Design review: a nanobody against a glutaredoxin domain-containing protein

The target is a glutaredoxin domain-containing protein from Actinomycetota, and the sequence used may be one domain of it: MAGEIVVYTRPGCPFCFMLRRGLRKRKIRFTEVNIWEDPAAAAAVRAVADGNETVPTVHVAGQWLVNPKAAKVAELAAA
The starting binder is a nanobody, numbered here sequentially along the chain shown: QVQLVESGGGLVQPGRSLRLSCAASGYTYTFPYMAWYRQAPGKQRELVASILDNGKTNYADSVKGRFTISRDNGKNTVYLQMNSLKPEDTAVYYCNVLPRSYWGQGTQVTVSS

Modelled complex:
């Protein structure tokens, strides 16, 4: 059973737009979390990204990826 | 229907230790992120410590070297070992989990001589 794929984003983020588009093109389902609306989500991103709120940040198959390409997310989701 | 139950709070003298626990239920997967926050009267809730499912930890500067966060993924439980407690640590401590924020009801920690 594939685990939940979570994409952390913020409004106005160009890389987030591109990642969403790439994941949707690949028909990969994911949960999106807006870090500007959830301070705990922003803190989680800071924990992964060395104190920065770098988005997009993805959790997939037990791994955290900072600013990944959709292809990398797809690779891990297929494992 | 994620549910979080914190325990382990209490009244202690400065310099003593407490261990907090938070048992989480209602999530099929391992939580990617578990954390402890605290809120003192009249202040905003602040992050104390966090731990990722890969074991990476992060701490507020005010607690580094004194507090240790850990987790048991098999039980979906997160712990906070609080050593060398100071009056400034007095607060309600809350457990938090992601990917969607769920919060416990909190456990009171009071450090007073």
């Amino acid at each position: 059973m594939a685990g939940e794929i979570v994409v952390y984003t913020r409004p106005g983020c160009p890389f987030c737009f591109m990642l969403r588009r790439g994941l949707r093109k690949r028909k990969i389902r994911f949960t999106e979390v807006n870090i500007w609306e959830d301070p705990a989500a922003a803190a989680a991103v800071r924990a992964v990204a060395d104190g920065n709120e770098t988005v997009p940040t993805v959790h997939v198959a037990g791994q955290w990826l900072v600013n990944p390409k959709a292809a990398k997310v797809a690779e891990l989701a297929a494992a | 229907q994620v549910q979080l139950v914190e325990s382990g709070g209490g009244l202690v003298q400065p310099g003593r230790s407490l261990r907090l626990s938070c048992a989480a239920s209602g999530y099929t997967y391992t939580f990617p992120y578990m954390a402890w926050y605290r809120q003192a009267p009249g202040k905003q809730r602040e992050l104390v410590a966090s731990i990722l499912d890969n074991g990476k930890t992060n701490y507020a500067d005010s607690v580094k070297g004194r507090f240790t966060i850990s987790r048991d993924n098999g039980k979906n439980t997160v712990y906070l070992q609080m050593n060398s407690l100071k009056p400034e640590d007095t607060a309600v401590y809350y457990c938090n989990v992601l990917p969607r924020s769920y919060w416990g009801q909190g456990t009171q920690v009071t450090v007073s001589s």
Every structure and every binding outcome below was computed with a model that scores interfaces; nothing was measured in the laboratory.

The first mutant carried Ser101→Met, in CDR3. Ser101 had hydrogen-bonded to the target's Asp38. Binding verdict, Ser101→Met in the binder: predicted to have worsened, so the starting design stayed the best design so far. Met101 made no steady contact with the target, although the binder's Tyr33 gained packing against Ala40. A likely reason is that methionine's nonpolar side chain could not replace the lost hydrogen bond.

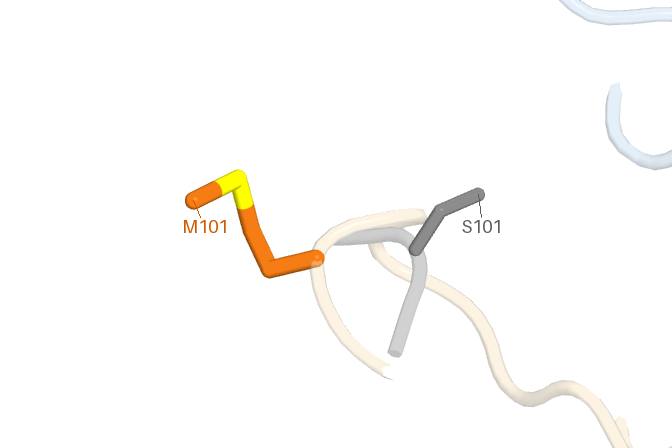
Close-up of Ser101→Met, with the old side chain in gray and the new one in orange; no target residue, which would be blue, is close enough to be drawn. Throughout, dashed lines are the polar contacts of just the one model drawn; the discussion ignores those that don't recur across predictions.

The next mutant joined two CDR2 replacements, Asp53→Ile/Lys56→Arg. Asp53 had hydrogen-bonded to the target's His59 and Trp64 and packed against His59, while Lys56 had hydrogen-bonded to the backbone of Ala47. By the model's reckoning, the double mutant was a far weaker binder than the best design so far, and it was dropped. The model settled on no reliable placement for it, so there are no new contacts to read. Isoleucine cannot make aspartate's hydrogen bonds, which may have contributed, but the pair does not separate the two effects.

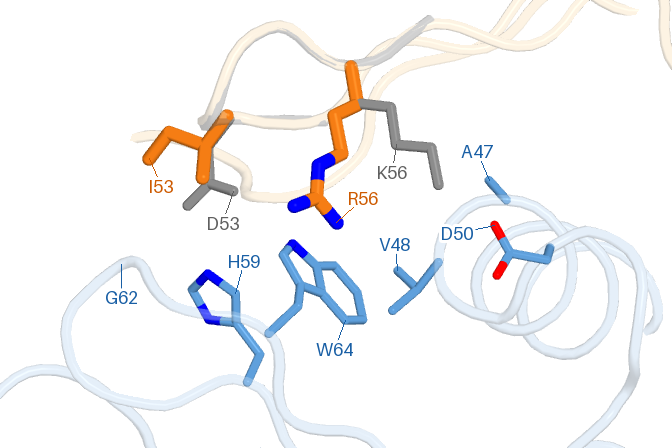
Close-up of Asp53→Ile/Lys56→Arg, laid onto the earlier design's pose, near the target's Ala47, His59, Gly62 and Trp64.

Tyr29→Ile/Asp53→Asn changed CDR1 and CDR2 together. Tyr29 had packed against the target's Gly3 and Glu4; Asp53 held the His59 and Trp64 contacts already described. Probably, this pair left the binder holding the target less tightly, and it was not kept. Ile29 moved to Ala2, and Asn53 hydrogen-bonded to the backbone of Gly62 instead. Asn58 and Trp103 gained alanine contacts, but Tyr27 lost its hydrogen bond to Glu4 and Leu98 lost Ala40 and Ala41. Asparagine is polar but lacks aspartate's charge, which may be why the original bonds were not reproduced.

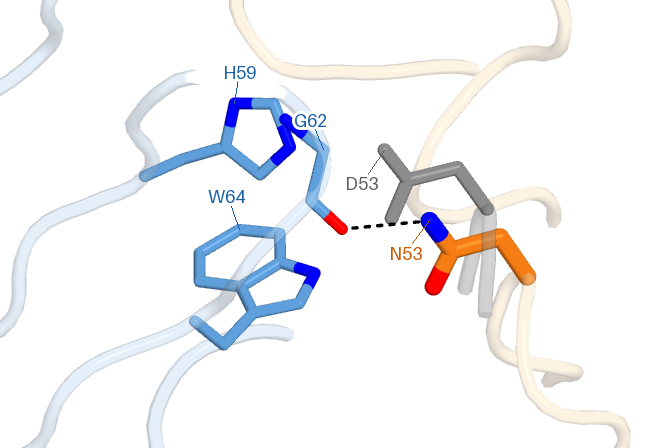
Close-up of Asp53→Asn near the target's His59, Gly62 and Trp64.

Pro32→Ser/Pro99→Tyr replaced one proline in CDR1 and one in CDR3. Pro32 had packed against the target's His59 and Trp64, and Pro99 against Val6. With both replacements, the binder likely ranked far below the best design so far, which was retained. Again no dependable placement emerged. Serine is smaller and more polar than proline, so it may have suited the ring-lined site at position 32 less well, but the share owed to Tyr99 is unknown.

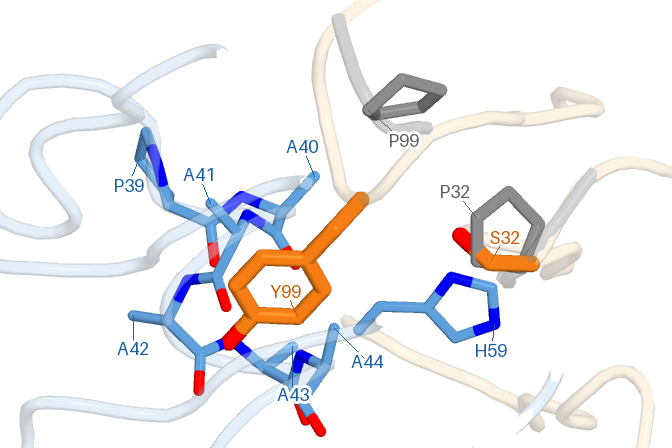
Close-up of Pro32→Ser/Pro99→Tyr, laid onto the earlier design's pose, near the target's Pro39, Ala40, Ala43 and His59.

Ser101→Ile returned to the CDR3 serine that hydrogen-bonded to Asp38. If you make this replacement in the starting binder, predicted binding goes down, so it was set aside. Ile101 did pack against Asp38, and Tyr33 and Lys56 gained contacts with Ala40 and Ala47. A nonpolar side chain against a charged aspartate was probably a poor exchange for the hydrogen bond.

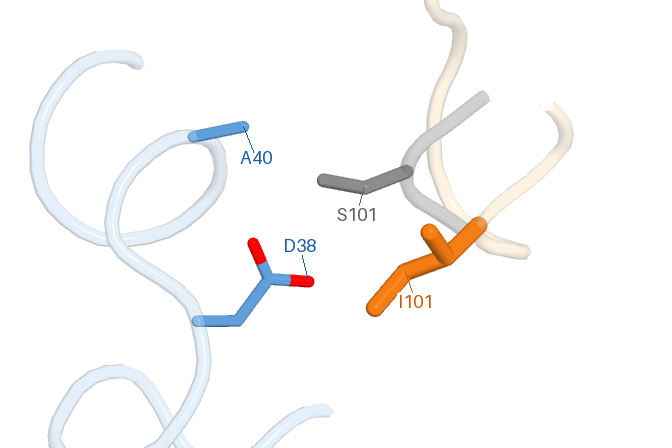
Close-up of Ser101→Ile near the target's Asp38 and Ala40.

Asn58→Glu/Ser101→Gly paired a CDR2 residue that had no steady contact with the same CDR3 serine. Entry note: this mutant was predicted to bind the target less tightly than the best design so far, and it was not carried forward. Glu58 made only a marginal contact with Ala43, and Gly101 made none, though Tyr33 gained Ala40. Glycine has no side chain with which to restore the bond to Asp38, a plausible part of the loss, but Glu58 may also have contributed.

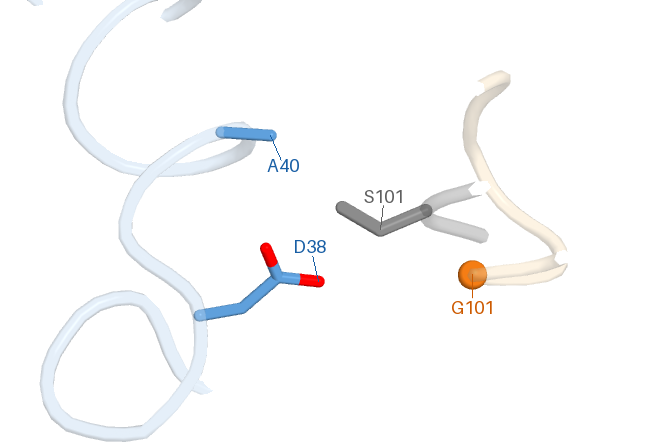
Close-up of Ser101→Gly near the target's Asp38 and Ala40.

Tyr29→Gln/Pro99→His changed CDR1, where Tyr29 packed against Gly3 and Glu4, and CDR3, where Pro99 packed against Val6. Binding verdict, Tyr29→Gln/Pro99→His in the binder: predicted to have improved, and this mutant became the best design so far. The pose shifted. Gln29 lay lightly against Ala2 and Gly3, and His99 lightly against Glu4, Thr31, Val33 and Asp38. Asp53 lost its packing against His59 and Leu98 its alanine contacts, but Tyr33 now packed against Tyr8, Ala40 and Ala41. That new aromatic packing may account for the gain; the pair alone does not show which replacement brought it about.

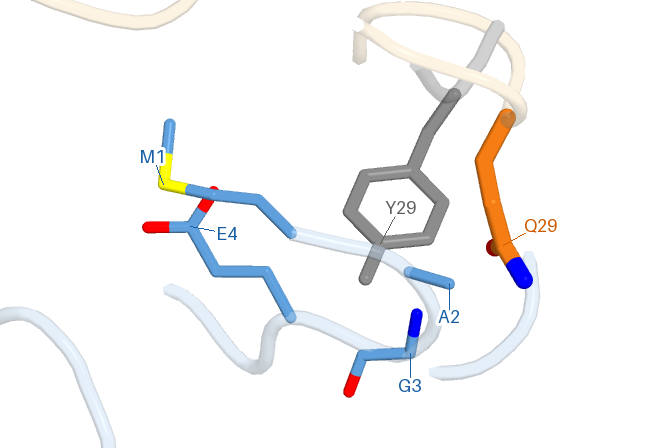
Close-up of Tyr29→Gln near the target's Met1, Ala2, Gly3 and Glu4.

Gln29→Tyr/Lys56→Arg restored the original CDR1 tyrosine and altered CDR2. Gln29 had touched Ala2 and Gly3 only lightly; Lys56 hydrogen-bonded to the backbone of Ala47 and packed against that residue. By the model's reckoning, this mutant was a far weaker binder than the best design so far, and it was rejected. Tyr29 packed more firmly against Ala2 and Gly3, and Arg56 kept both lysine contacts, so the replaced positions do not explain the drop. Losses elsewhere might: Tyr33 left Tyr8 and Ala41, and Tyr37 lost a hydrogen bond to the backbone of Ala40.

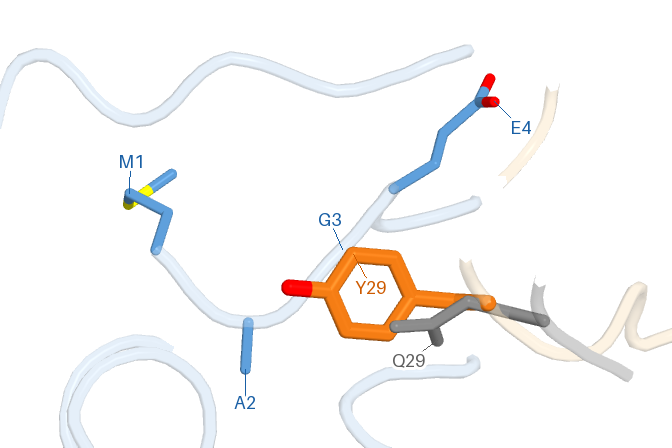
Close-up of Gln29→Tyr near the target's Met1, Ala2, Gly3 and Glu4.

His99→Pro reversed the CDR3 replacement alone, leaving Gln29 in place. His99 had made light contacts with Glu4, Thr31, Val33 and Asp38. Probably, the reversal left the binder holding the target less tightly, and His99 was kept. The pose shifted again. Pro99 packed against Val6, and Lys56 gained a salt bridge with Asp50, but Tyr33 lost Tyr8, Ala40 and Ala41. With Gln29 present, histidine was therefore favored over proline, perhaps because a polar side chain suits this partly charged surface better.

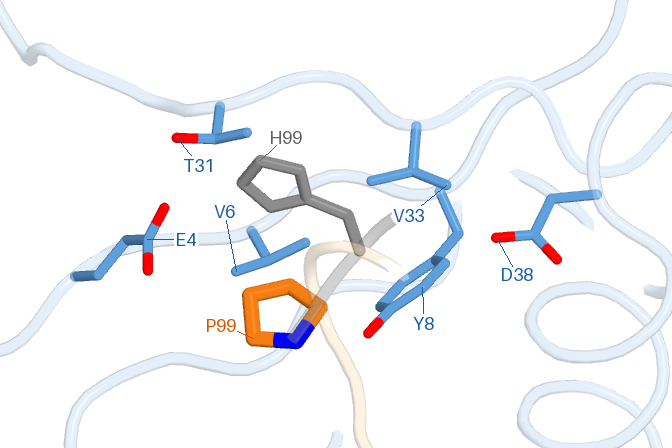
Close-up of His99→Pro near the target's Glu4, Val6, Val33 and Asp38.

Tyr27→Val/Ala35→Gly made two CDR1 side chains smaller. Tyr27 had hydrogen-bonded to the target's Glu4, and Ala35 lay lightly against Ala40. With both replacements, the binder likely ranked far below the best design so far, which stood unchanged. Neither new residue held a steady contact. Glycine leaves nothing to fill the space beside Ala40, one possible reason, though the pair cannot assign the loss.

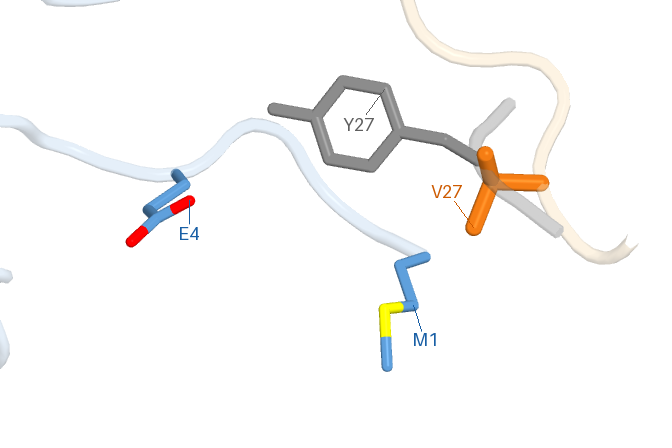
Close-up of Tyr27→Val near the target's Met1 and Glu4.

Tyr27→Asn/Tyr102→Leu again removed the tyrosine bonded to Glu4, together with a CDR3 tyrosine that had no steady contact. If you make these replacements, predicted binding stays put; the mutant was not adopted. Neither Asn27 nor Leu102 touched the target steadily, while Asp53 regained packing against His59. The Tyr27 bond to Glu4 may therefore matter little, unless another change offset its loss.

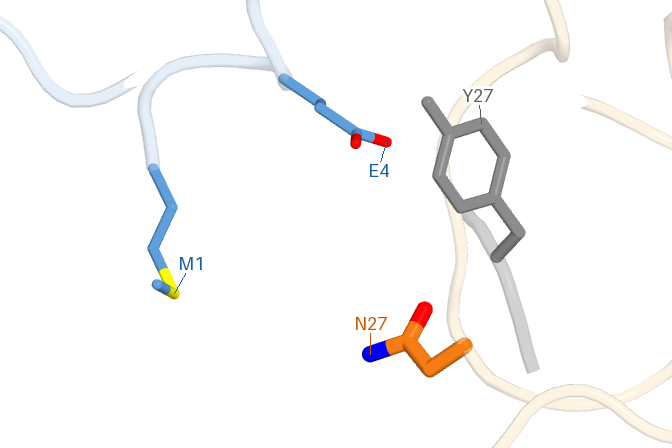
Close-up of Tyr27→Asn near the target's Met1 and Glu4.

Ser50→Phe/Asn58→Tyr placed two aromatic rings in CDR2. Ser50 had touched Ala43 lightly, and Asn58 had packed against it. Entry note: this mutant was predicted to bind the target far less tightly than the best design so far, and it was discarded. Phe50 packed against Ala43, Ala44 and Ala47, but Tyr58 kept only a slight contact with Ala43, and Leu47 lost Pro39. The added bulk probably crowded the interface, outweighing the extra contact.

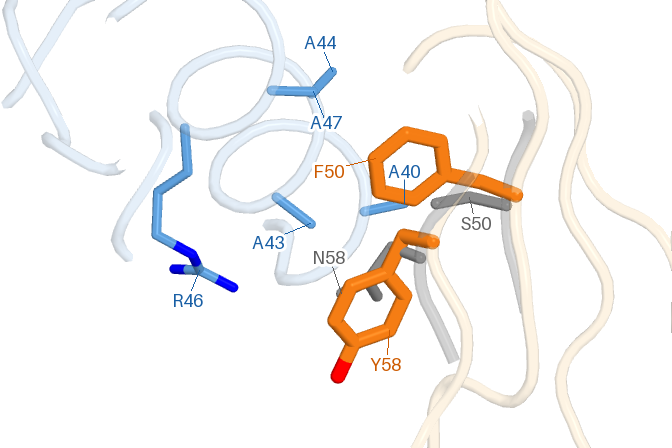
Close-up of Ser50→Phe/Asn58→Tyr near the target's Ala40, Ala43, Ala44 and Ala47.

Asp53→Met/Arg100→Val removed a charged residue from each of CDR2 and CDR3. Asp53 hydrogen-bonded to His59 and Trp64, and Arg100 formed a salt bridge with Glu37. Binding verdict, Asp53→Met/Arg100→Val in the binder: predicted to have worsened greatly, so both original residues stayed. No trustworthy placement was found. Neither nonpolar side chain can make the polar contacts it replaced, which may explain the drop without dividing the blame.

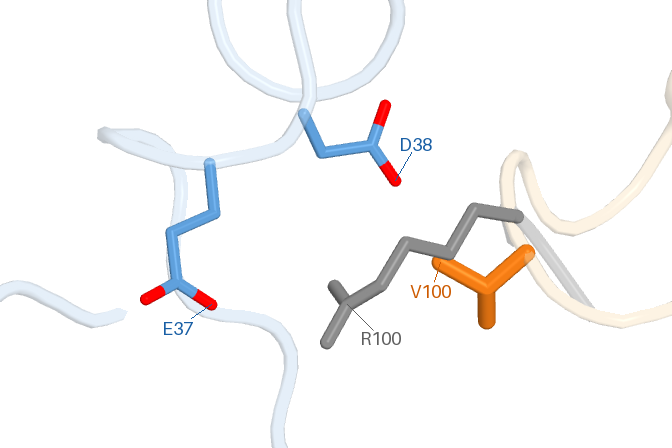
Close-up of Arg100→Val, laid onto the earlier design's pose, near the target's Glu37 and Asp38.

Ala35→Leu enlarged the CDR1 alanine that lay lightly against Ala40. By the model's reckoning, this mutant was a far weaker binder than the best design so far, and Ala35 was retained. Leu35 still touched Ala40 only slightly. His99 gained a hydrogen bond to Asp38, but Tyr37 lost its contacts with Ala40, and Leu47 lost Pro39. The larger side chain probably pushed these neighbors out of place.

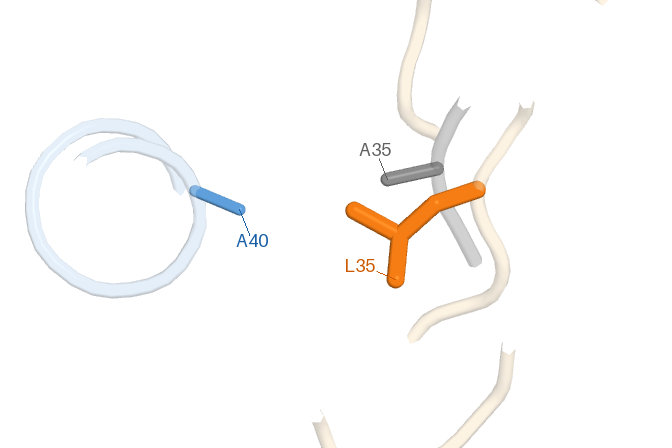
Close-up of Ala35→Leu near the target's Ala40.

Pro32→His/Arg100→His placed histidines in CDR1 and CDR3. Pro32 had packed against His59 and Trp64, and Arg100 had bridged to Glu37. Probably, this pair left the binder holding the target less tightly, and it was not accepted. His32 kept those ring contacts and added Val6 and a hydrogen bond to Tyr8, while His100 hydrogen-bonded to Asp38. Even so, Tyr33 lost Tyr8 and Ala41, and Tyr37 lost its bond to the backbone of Ala40. The new polar contacts apparently did not repay those losses.

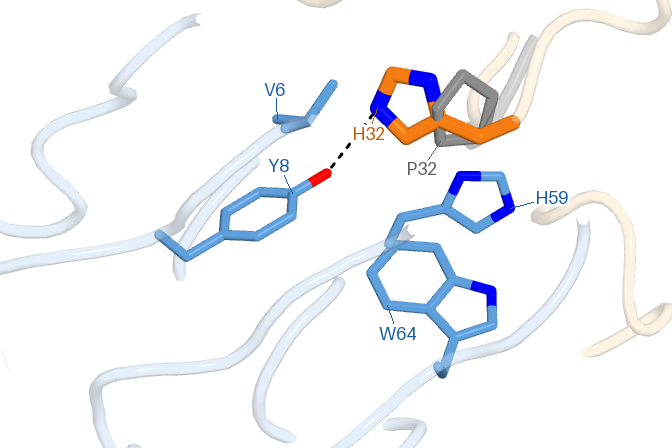
Close-up of Pro32→His near the target's Val6, Tyr8, His59 and Trp64.

Arg100→Tyr tested the CDR3 arginine alone, giving up its salt bridge with Glu37. With this replacement, the binder likely ranked above the best design so far, and Tyr100 was carried forward. Tyr100 packed against Asp38 and Pro39, and its own backbone hydrogen-bonded to Asp38. The aromatic ring probably suited the nonpolar surface of Pro39, more than compensating for the lost charge pairing.

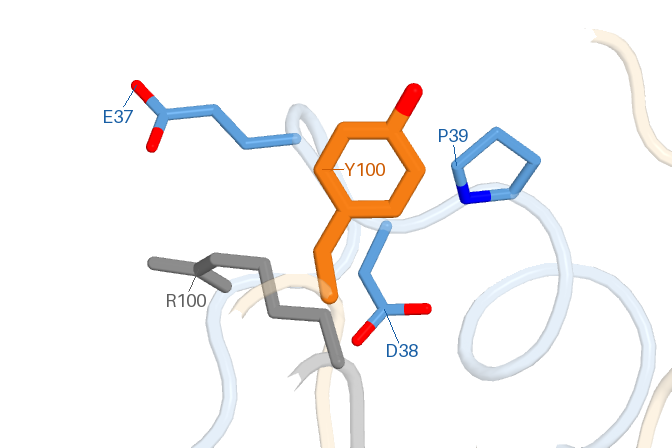
Close-up of Arg100→Tyr near the target's Glu37, Asp38 and Pro39.

Tyr33→Phe/His99→Asn changed CDR1 and CDR3. Tyr33 had packed against Tyr8, Ala40 and Ala41 and hydrogen-bonded to Asp38, while His99 had packed against Val33. If you make this pair of replacements, predicted binding goes up, and both were carried forward. Phe33 kept Ala40 and Ala41 but gave up Tyr8 and the hydrogen bond; Asn99 still packed against Val33. Phenylalanine may suit the nonpolar alanines better than tyrosine, but the gain cannot be assigned to either replacement.

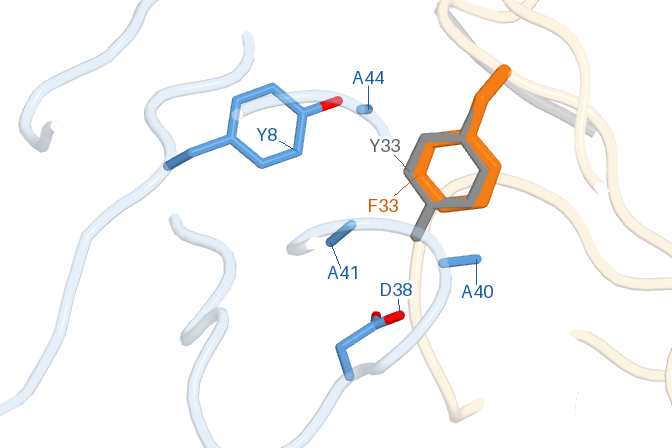
Close-up of Tyr33→Phe near the target's Tyr8, Asp38, Ala40 and Ala41.

The best design overall was this mutant, which differs from the start by Gln29, Phe33, Asn99 and Tyr100. It was predicted to bind far better than the starting design, with a confidently modelled interface: QVQLVESGGGLVQPGRSLRLSCAASGYTQTFPFMAWYRQAPGKQRELVASILDNGKTNYADSVKGRFTISRDNGKNTVYLQMNSLKPEDTAVYYCNVLNYSYWGQGTQVTVSS

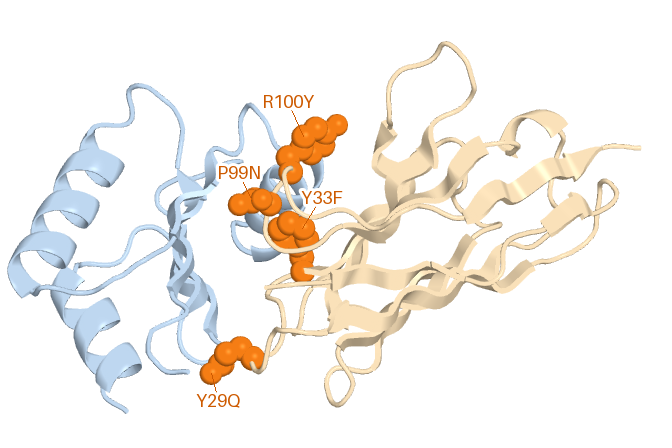
The whole final complex, with the target in pale blue, the binder in pale orange and the side chains that differ from the start as orange spheres.

For this target, the predictions favor an aromatic residue at position 33 against Ala40 and Ala41, and a small alanine at 35: leucine alone was far worse there, and glycine fared badly in a pair. They favor tyrosine at 100, beside Asp38 and Pro39; this was the clearest single gain. At 99, histidine beat proline when tested alone, and asparagine came in with Phe33, so a polar side chain looks suitable. Gln29 is less certain, because it was never tested by itself.

Pro32 and Asp53 serve the His59 and Trp64 side of the site, and Lys56 reaches the backbone of Ala47. Every replacement at these three positions lowered predicted binding, but always within a pair, so keeping them is prudent rather than proven. Ser101 is best left alone: methionine and isoleucine each did worse by themselves, though only in the starting design. Position 27 may have more freedom, since asparagine was tolerated alongside Leu102. What to avoid is bulk at 35, and probably paired aromatic rings at 50 and 58. New contacts alone are a poor guide, because several mutants gained them and were still predicted to bind less well.